How does a protein grip a surface where oily and charged side chains lie side by side? The site on this target, a bacterial response regulator, is largely helical and mixes leucine, isoleucine and phenylalanine with arginine and aspartate. A binder, here a nanobody, has to cover the nonpolar groups without stranding the charges away from water. Nothing described here has been made or assayed: structures and binding effects alike are predictions.

Target sequence: MPNKILIVEDNDNNRRLFQDILSFHGHEVAVASDGQEGVALARQLMPDLVLMDIQMPGMDGMSAGCQLKADPATRGLRIIALTSFAMQGDEAKFLAAGFDGYLSKPVSTRELPILVKKWLEATP

Starting nanobody: QVQLQESGGGLVQAGGSLRLSCAKSGRPSSDYSYGWFRQAPGKEREFVAAIYSVGDITNYADSVKGRFTILRDKGMNTAYLQMNSLEPEDTAVYYCAAREYLGGGGRSKIFWGQGTQVTVSS

Folding the sequences together gives this model.
């Protein structure tokens, strides 16, 4: 059975591109365009992996991710932060907030399906 | 409804070149991504290359990078796979796939061709 992936990304082109890439690699992909929609769909769909853009208008991805990790119903979801700036200490910040990993933007189209497969295969 | 027809396969000696074509039926649409996959006897179908609907960005399997080039002609509803420096390990049935961008979320439909045989002899 295909893995379910939720992509939360406010940029229309990035959202479309990530969906195209991961769909060609056999994943069932849902998309959300903001953090509030992302939280709602994560609860509804219970995906195997969430790719969460951190810098979004309105509810940011850090807040959305923290909300999902604080809720016992969704805390088991694997959530990977997508971020424009990966400064020293940023990885520890995301891990301390409960994120399961992070990926620097711009996202490599070649590496994305490889990393997603790795995350889907990892033991919690 | 959407149909894909591959052509251009055949027998070629190692080191040679082939160009595969994938014609998509239907009109119009520029919102399609195209992919090429291959399946050798006794193996699972594997990804070869894709050209995405956004910006014609391309992606390649490591085994073909630098030797294969995916191209598209939006006016002709056609994608191509230029295969250079062919090796016996490239022998497989090659399948074209196309995916329409539908927006929103949920399931996307992928259309598959019937396949075209490529055989690379030593």
């Amino acid at each position: 059975m295909p893995n379910k992936i939720l992509i939360v990304e406010d940029n229309d082109n990035n959202r479309r591109l990530f969906q195209d890439i991961l769909s060609f690699h056999g994943h069932e992909v849902a998309v959300a365009s903001d953090g509030q929609e992302g939280v709602a769909l994560a609860r509804q769909l219970m995906p195997d992996l969430v790719l969460m853009d951190i810098q979004m208008p309105g509810m940011d991805g850090m807040s959305a991710g923290c909300q999902l990790k604080a809720d016992p119903a969704t805390r088991g979801l694997r959530i990977i932060a997508l971020t424009s700036f990966a400064m020293q200490g940023d990885e520890a910040k995301f891990l301390a907030a409960g994120f399961d990993g992070y990926l620097s933007k711009p996202v490599s189209t070649r590496e994305l399906p490889i990393l997603v497969k790795k995350w889907l295969e990892a033991t919690p | 409804q959407v149909q894909l027809q591959e052509s251009g396969g055949g027998l070629v000696q190692a080191g040679g070149s082939l160009r595969l074509s994938c014609a998509k039926s239907g009109r119009p649409s520029s919102d399609y991504s195209y992919g090429w996959f291959r399946q050798a006897p006794g193996k699972e179908r594997e990804f070869v290359a894709a050209i995405y609907s956004v910006g014609d960005i391309t992606n390649y399997a490591d085994s073909v990078k630098g030797r294969f080039t995916i191209l598209r002609d939006k006016g002709m509803n056609t994608a191509y796979l230029q295969m250079n420096s062919l090796e016996p390990e490239d022998t497989a049935v090659y399948y074209c796939a196309a995916r329409e961008y539908l927006g929103g979320g949920g399931r996307s439909k992928i259309f598959w061709g019937q396949g075209t045989q490529v055989t690379v002899s030593s």

Residues are numbered sequentially along each chain, without an antibody numbering scheme. Every swap is in the nanobody, and each mutant is built on and compared with the running best, initially the starting design.

What happens with Ala97Arg and Tyr101His, both in CDR3?

The mutant ranks far worse and is set aside. Ala97 only grazes the target's Phe24, while Tyr101 rests against its Arg16. After the swaps, the nanobody cannot be placed reliably. A long, charged arginine may not fit where alanine sits, but either swap could be responsible.

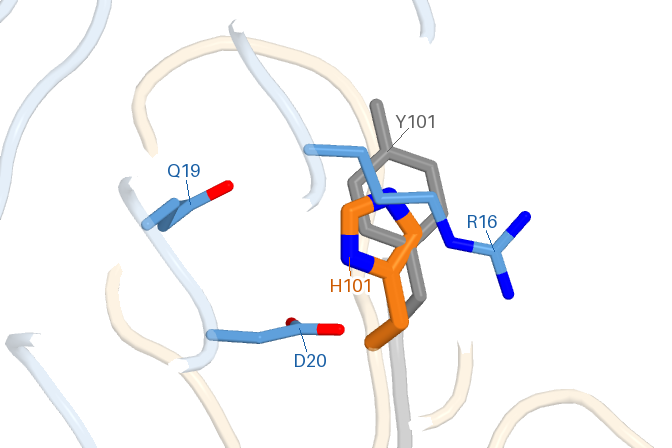
Tyr101His beside the target's Arg16, Gln19 and Asp20, with the old side chain gray, the new one orange and target residues blue. Only one of the repeated predictions is pictured each time, with dashes for its possible hydrogen bonds; only those that persist from model to model count as bonds in the text.

How does the design fare with Ser33His in CDR1 and Arg99Thr in CDR3?

Predicted binding is severely impaired. The nanobody's Ser33 hydrogen-bonds to the target's Asp20 and lies against Phe24. Arg99 forms a salt bridge with that same aspartate and packs along Gln19, Ser23 and Phe24. Changing both partners of Asp20 at once may explain why no dependable pose remains.

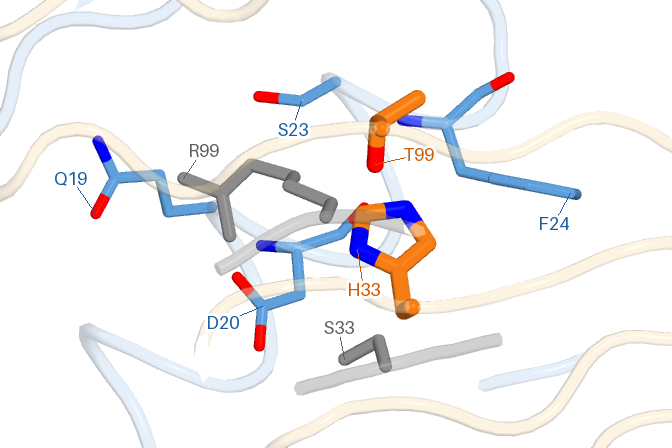
Arg99Thr and Ser33His with the target's Gln19, Asp20, Ser23 and Phe24.

What comes of Arg99Tyr with Tyr101Phe, both in CDR3?

This pair ranks far worse, with no trustworthy pose. Tyrosine cannot reproduce the salt bridge to the target's Asp20, and phenylalanine removes the hydroxyl from the ring that lies on its Arg16. The two effects cannot be separated.

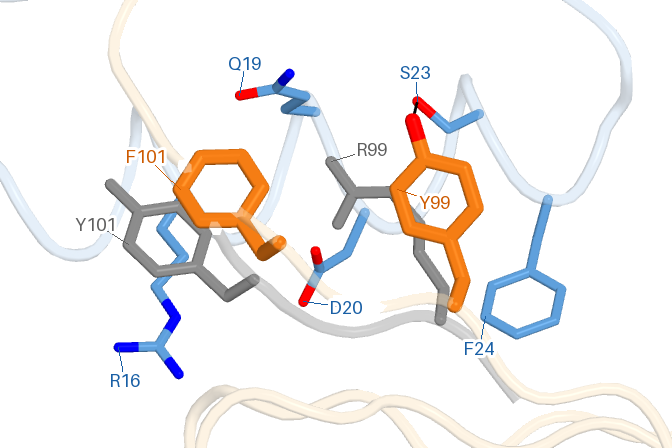
Arg99Tyr and Tyr101Phe with the target's Arg16, Gln19, Asp20, Ser23 and Phe24.

What do two arginines in CDR2, Val54Arg and Asn59Arg, do?

They are predicted to impair binding greatly. Val54 nestles against the target's Asn13, Arg16 and Leu17, and Asn59 hydrogen-bonds to the backbone of its Thr109. The mutant's placement is too uncertain to read. Repulsion is plausible, since the swaps bring positive charge near the target's Arg16 and Arg110.

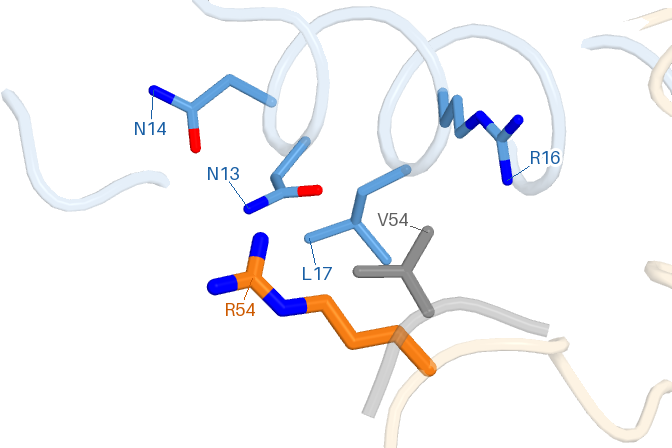
Val54Arg among the target's Asn13, Asn14, Arg16 and Leu17.

How do Tyr101Lys and Ser108Lys in CDR3 compare?

They rank far worse, so the starting design remains the running best. Ser108 has no lasting contact, whereas Tyr101 leans on the target's Arg16. Lysine at 101 could set like charges together, though without a reliable pose that is only an inference.

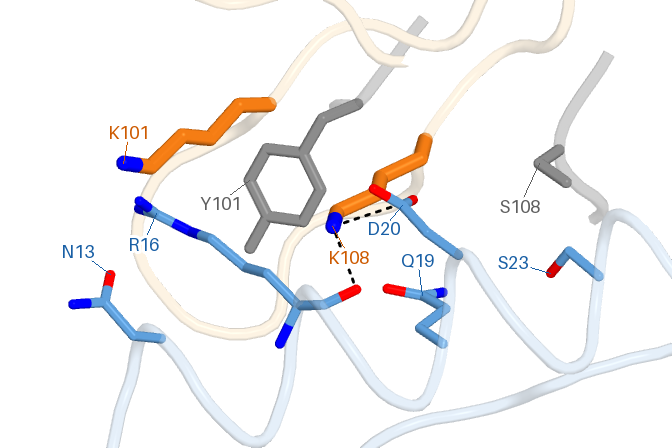
Tyr101Lys and Ser108Lys with the target's Asn13, Arg16, Gln19, Asp20 and Ser23.

What is the effect of Tyr34Ile in CDR1 with Gly105Ser in CDR3?

The mutant ranks better and becomes the running best. Position 34 just brushes the target's Phe24 before and after. Gly105 skims the target's Gln19 and the strand from Val29 to Val31, while serine skims only Val31.

The clearer changes lie elsewhere. The nanobody's Ala50 now packs on Phe24, its Ser33 packs on Asp20, and Asn59 adds a hydrogen bond to Thr109. Ser53 loses its bond to Asp20, and Arg99 its packing on Ser23. The swaps may work indirectly, by adjusting how the loops sit.

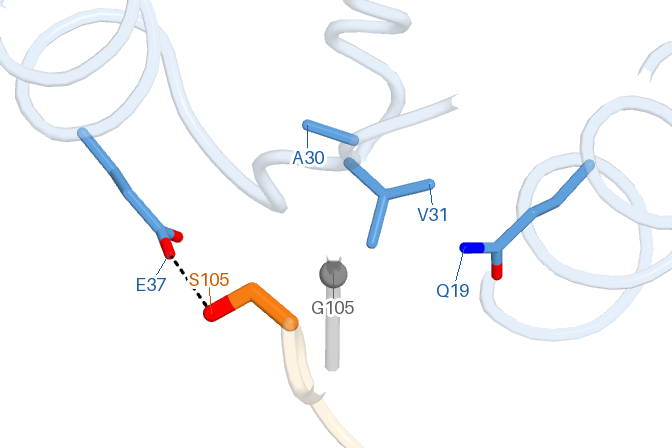
Gly105Ser near the target's Gln19, Ala30, Val31 and Glu37.

What follows from Arg107Pro and Ser108Gln in CDR3?

Predicted binding is impaired, and neither swap is kept. Arg107, which initially pairs with the target's Glu28, has no steady partner in this running best. Proline packs on Glu28 and Val29, while position 108 stays unengaged. The nanobody's Ser53 regains its bond to Asp20, but the recently added Ser33 packing and Asn59 hydrogen bond disappear, perhaps outweighing the gains.

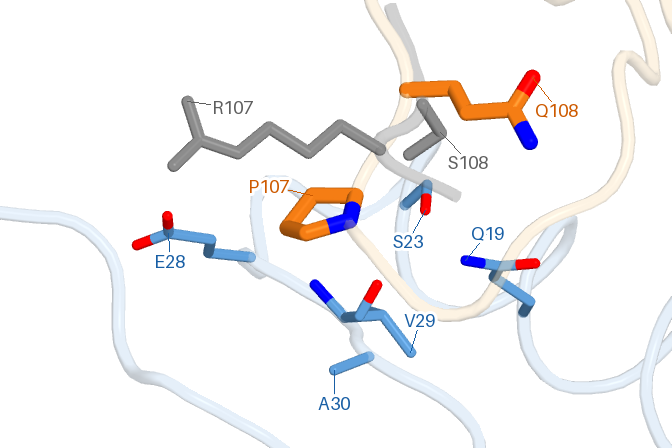
Arg107Pro and Ser108Gln with the target's Gln19, Ser23, Glu28, Val29 and Ala30.

Where do Tyr52Lys in CDR2 and Arg99Pro in CDR3 leave the design?

It ranks far worse and has no credible pose. Tyr52 spans the target's Leu17, Asp20, Ile21 and Phe24, a mostly nonpolar helix face that seems better suited to a broad ring than to lysine. Proline also removes Arg99's salt bridge to Asp20 and its hydrogen bonds to Gln19 and Ser23, so the blame cannot be assigned.

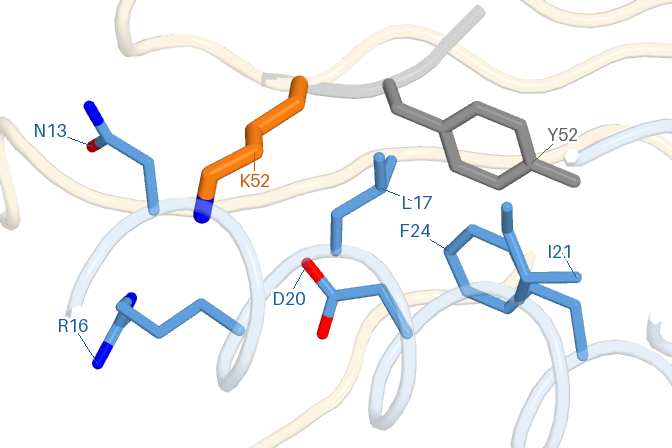
Tyr52Lys against the target's Asn13, Arg16, Leu17, Asp20, Ile21 and Phe24.

What about Gly104Leu and Ser105Asn in CDR3?

The ranking is essentially unchanged, and the running best stands. Both original residues lightly touch the target's Val31. Leucine instead packs on the target's Arg15 and Ser33, and asparagine grazes its Glu37. Extra contact at this polar rim seems to bring little.

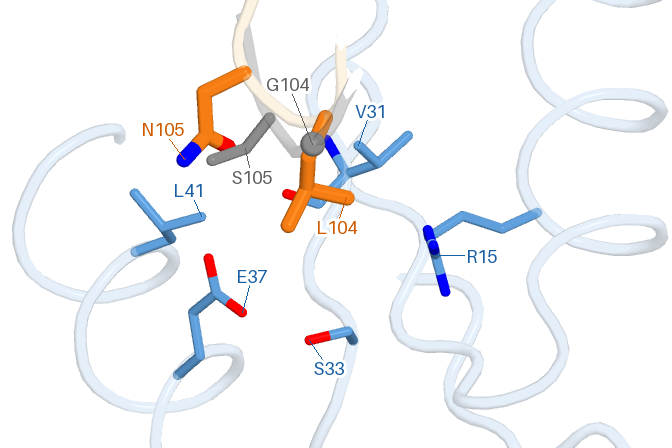
Gly104Leu and Ser105Asn with the target's Arg15, Val31, Ser33, Glu37 and Leu41.

How does the design respond to Gly106Asp and Ile110Val in CDR3?

Predicted binding stays about level, and the swaps are not carried forward. Aspartate, like glycine, only brushes the target's Gln19. Valine keeps isoleucine's packing on Ser23 and Phe24, and the nanobody's Arg99 recovers its packing on Ser23. The similar contacts fit the similar outcome.

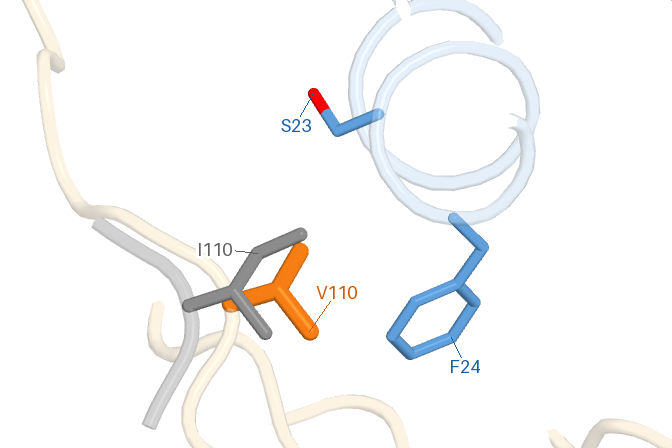
Ile110Val beside the target's Ser23 and Phe24.

What results from Ile34Phe in CDR1 and Asn59His in CDR2?

This mutant ranks worse. Position 34 still scarcely reaches the target's Phe24. Histidine keeps asparagine's packing on Thr109 and the bond to its backbone, and adds packing on Ile21, but loses the other hydrogen bond to Thr109. The nanobody's Ser33 also stops packing on Asp20. New backbone hydrogen bonds from its Gly104 and Gly106, to Arg15 and Val31 respectively, apparently do not compensate.

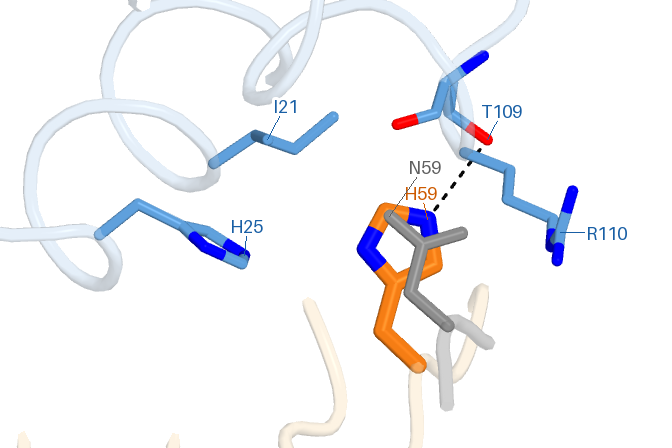
Asn59His with the target's Ile21, His25, Thr109 and Arg110.

And Ile34Val in CDR1 with Ala50Val in CDR2?

Together they are predicted to impair binding. Valine at 34 remains marginal to the target's Phe24, and valine at 50 packs on that ring as alanine does. The nanobody's Arg107 gains packing on Glu28, but its Ser33 no longer packs on Asp20, nor its framework Phe47 on His25. Added bulk at 50 might nudge the partners apart, though the swap at 34 could also matter.

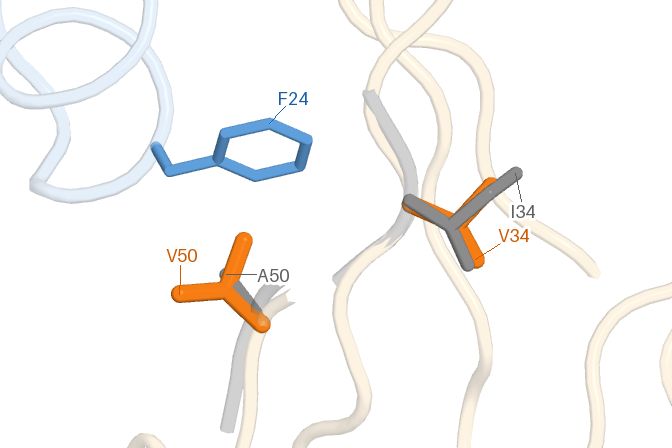
Ala50Val and Ile34Val with the target's Phe24.

What happens when Asn59His in CDR2 is paired with Arg99Tyr in CDR3?

The design ranks far worse. The swaps replace the nanobody's hydrogen-bonding partner for the target's Thr109 and its salt bridge to Asp20, and no reliable pose emerges. His59 has already appeared in an intact complex, whereas both Tyr99 mutants lack one, so suspicion falls more on the tyrosine.

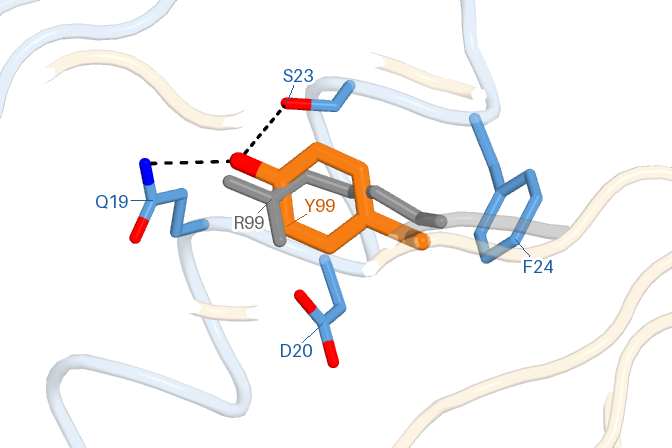
Arg99Tyr with the target's Gln19, Asp20, Ser23 and Phe24.

What happens when the same positions take Asn59Gln and Arg99Leu?

Predicted binding improves, making this the running best. Glutamine, one methylene longer than asparagine, keeps the packing and backbone bond at the target's Thr109 and trades the other Thr109 bond for one to His25. Leucine gives up arginine's salt bridge and hydrogen bonds, and packs on Asp20, Ser23 and Phe24. The nanobody's Lys65 also no longer sits close to the like-charged Arg110 of the target.

The salt bridge is therefore dispensable in this setting. Leucine's nonpolar shape may suit the space beside Phe24 better than the other replacements do, but the gain belongs to the pair.

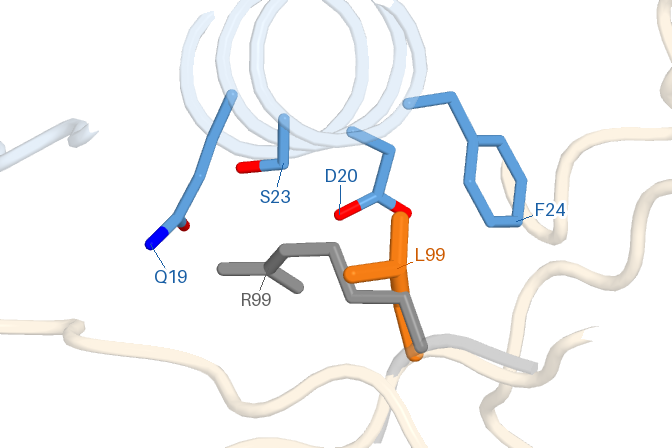
Arg99Leu with the target's Gln19, Asp20, Ser23 and Phe24.

How do Tyr101Ser and Arg107Pro in CDR3 fare?

They rank better, and both join the running best. Serine retains only a glancing touch where tyrosine packs on the target's Arg16, and the nanobody's Ser53 gains a hydrogen bond to that arginine. Arg107, by now paired with Glu28 again, gives way to proline packing on Glu28 and Val29. The nanobody's Ser105 gains a backbone-to-backbone hydrogen bond with Val31.

A small residue at 101 and a rigid one at 107 may let CDR3 settle along the target's strand. Since Pro107 also appears in a mutant that ranks worse, its value seems to depend on context.

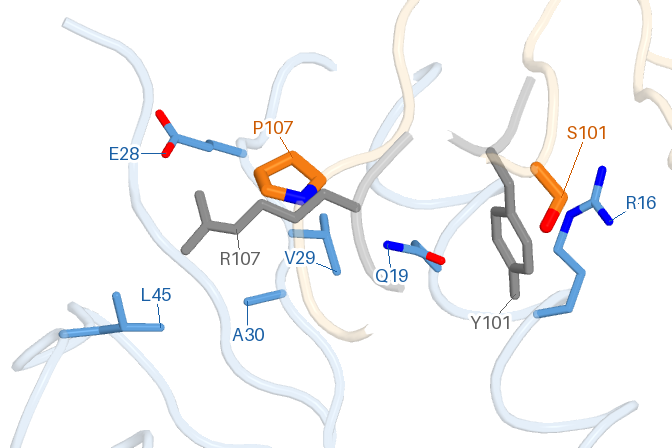
Arg107Pro and Tyr101Ser with the target's Arg16, Gln19, Glu28, Val29, Ala30 and Leu45.

What do Tyr52Gly in CDR2 and Gly106Ile in CDR3 bring?

They bring a large drop in predicted binding, with no dependable pose. Glycine removes the ring covering the target's Leu17, Asp20, Ile21 and Phe24. Isoleucine adds branching where Gly106 now makes a backbone hydrogen bond to Gln19. Both mutants lacking Tyr52 lose their pose, which suggests the ring matters, although neither isolates it.

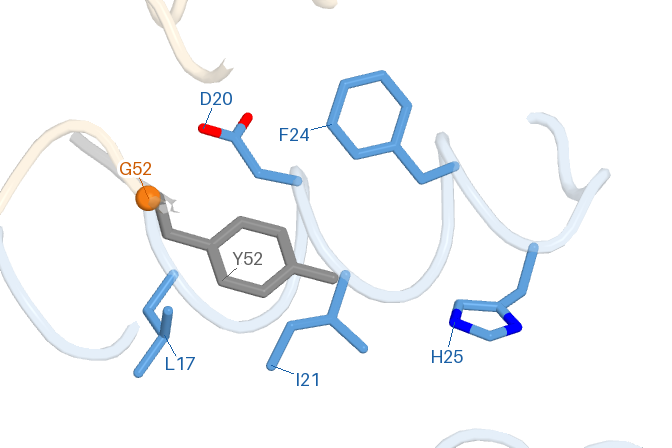
Tyr52Gly, laid onto the earlier design's pose, with the target's Leu17, Asp20, Ile21, Phe24 and His25.

What is the outcome of Leu99His and Ile110His in CDR3?

The mutant ranks far worse. His99 keeps leucine's packing partners, adds the target's Gln19, and hydrogen-bonds to Asp20 and Ser23. His110 loses isoleucine's faint touch on Ser23. Elsewhere, the nanobody's Ala50 leaves Phe24, its Asp31 loses a backbone bond to Arg16, and Ser53 switches from Arg16 to Asp20. Polar rings may sit poorly near Phe24, but the contacts do not fully explain so large a drop.

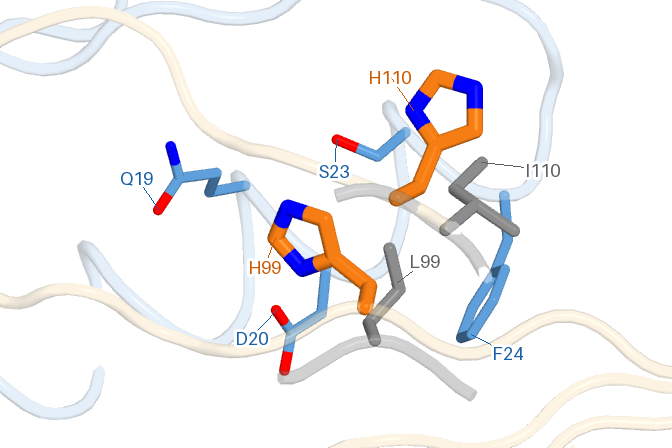
Leu99His and Ile110His with the target's Gln19, Asp20, Ser23 and Phe24.

How does the design do with Ser33Asn in CDR1 and Gly106Tyr in CDR3?

Binding is predicted to be impaired, so the running best stays. Asparagine preserves serine's hydrogen bond to the target's Asp20 and its packing on Asp20 and Phe24. Tyrosine keeps glycine's backbone bond to Gln19 and reaches Leu45. The nanobody's Ser101 gains hydrogen bonds to Arg16 and Asp20, but Asp31 loses its backbone bond to Arg16, Leu99 its packing on Ser23, and Pro107 its packing on Glu28. The larger side chains may disturb the surrounding fit.

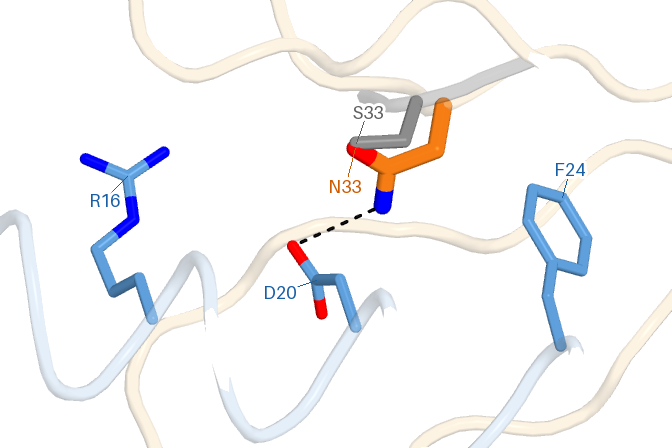
Ser33Asn with the target's Arg16, Asp20 and Phe24.

The overall best carries Tyr34Ile, Asn59Gln, Arg99Leu, Tyr101Ser, Gly105Ser and Arg107Pro. It ranks far better than the starting design, and its interface is predicted with confidence.

Final nanobody: QVQLQESGGGLVQAGGSLRLSCAKSGRPSSDYSIGWFRQAPGKEREFVAAIYSVGDITQYADSVKGRFTILRDKGMNTAYLQMNSLEPEDTAVYYCAALESLGGSGPSKIFWGQGTQVTVSS

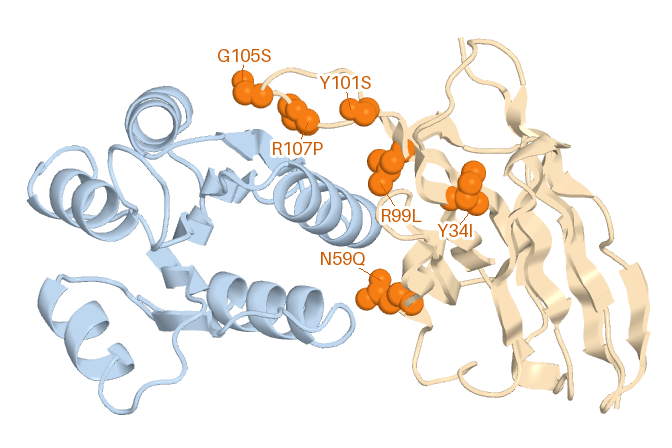
The whole final complex, with the target pale blue, the nanobody pale orange and side chains that differ from the start as orange spheres.

What does this target want from a binder? The predictions favor close, largely nonpolar cover of its helix face. The nanobody's aromatic Tyr52 spans Leu17, Asp20, Ile21 and Phe24, with aliphatic Val54 and Ile57 on Leu17. Phe37, a small Ala50 and Leu99 gather around Phe24, and Phe47 meets His25.

Around that core, they favor well-placed polar partners: the nanobody's Ser33 for Asp20, Asp31 and Ser53 for Arg16, Gln59 for His25 and the Thr109 backbone, and Asp62 for Arg110. In CDR3, the favored combination is a small Ser101, backbone hydrogen bonds from Ser105 to Val31 and Gly106 to Gln19, and Pro107 against Glu28 and Val29.

With the caution that every swap is seen in a pair, the predictions argue against removing Tyr52, enlarging the nanobody's positions 33 and 50, putting a ring at 99, or placing positive charge near the target's Arg16 and Arg110. They also give little reason to add contacts at the rim if the fit around Asp20 and Phe24 suffers.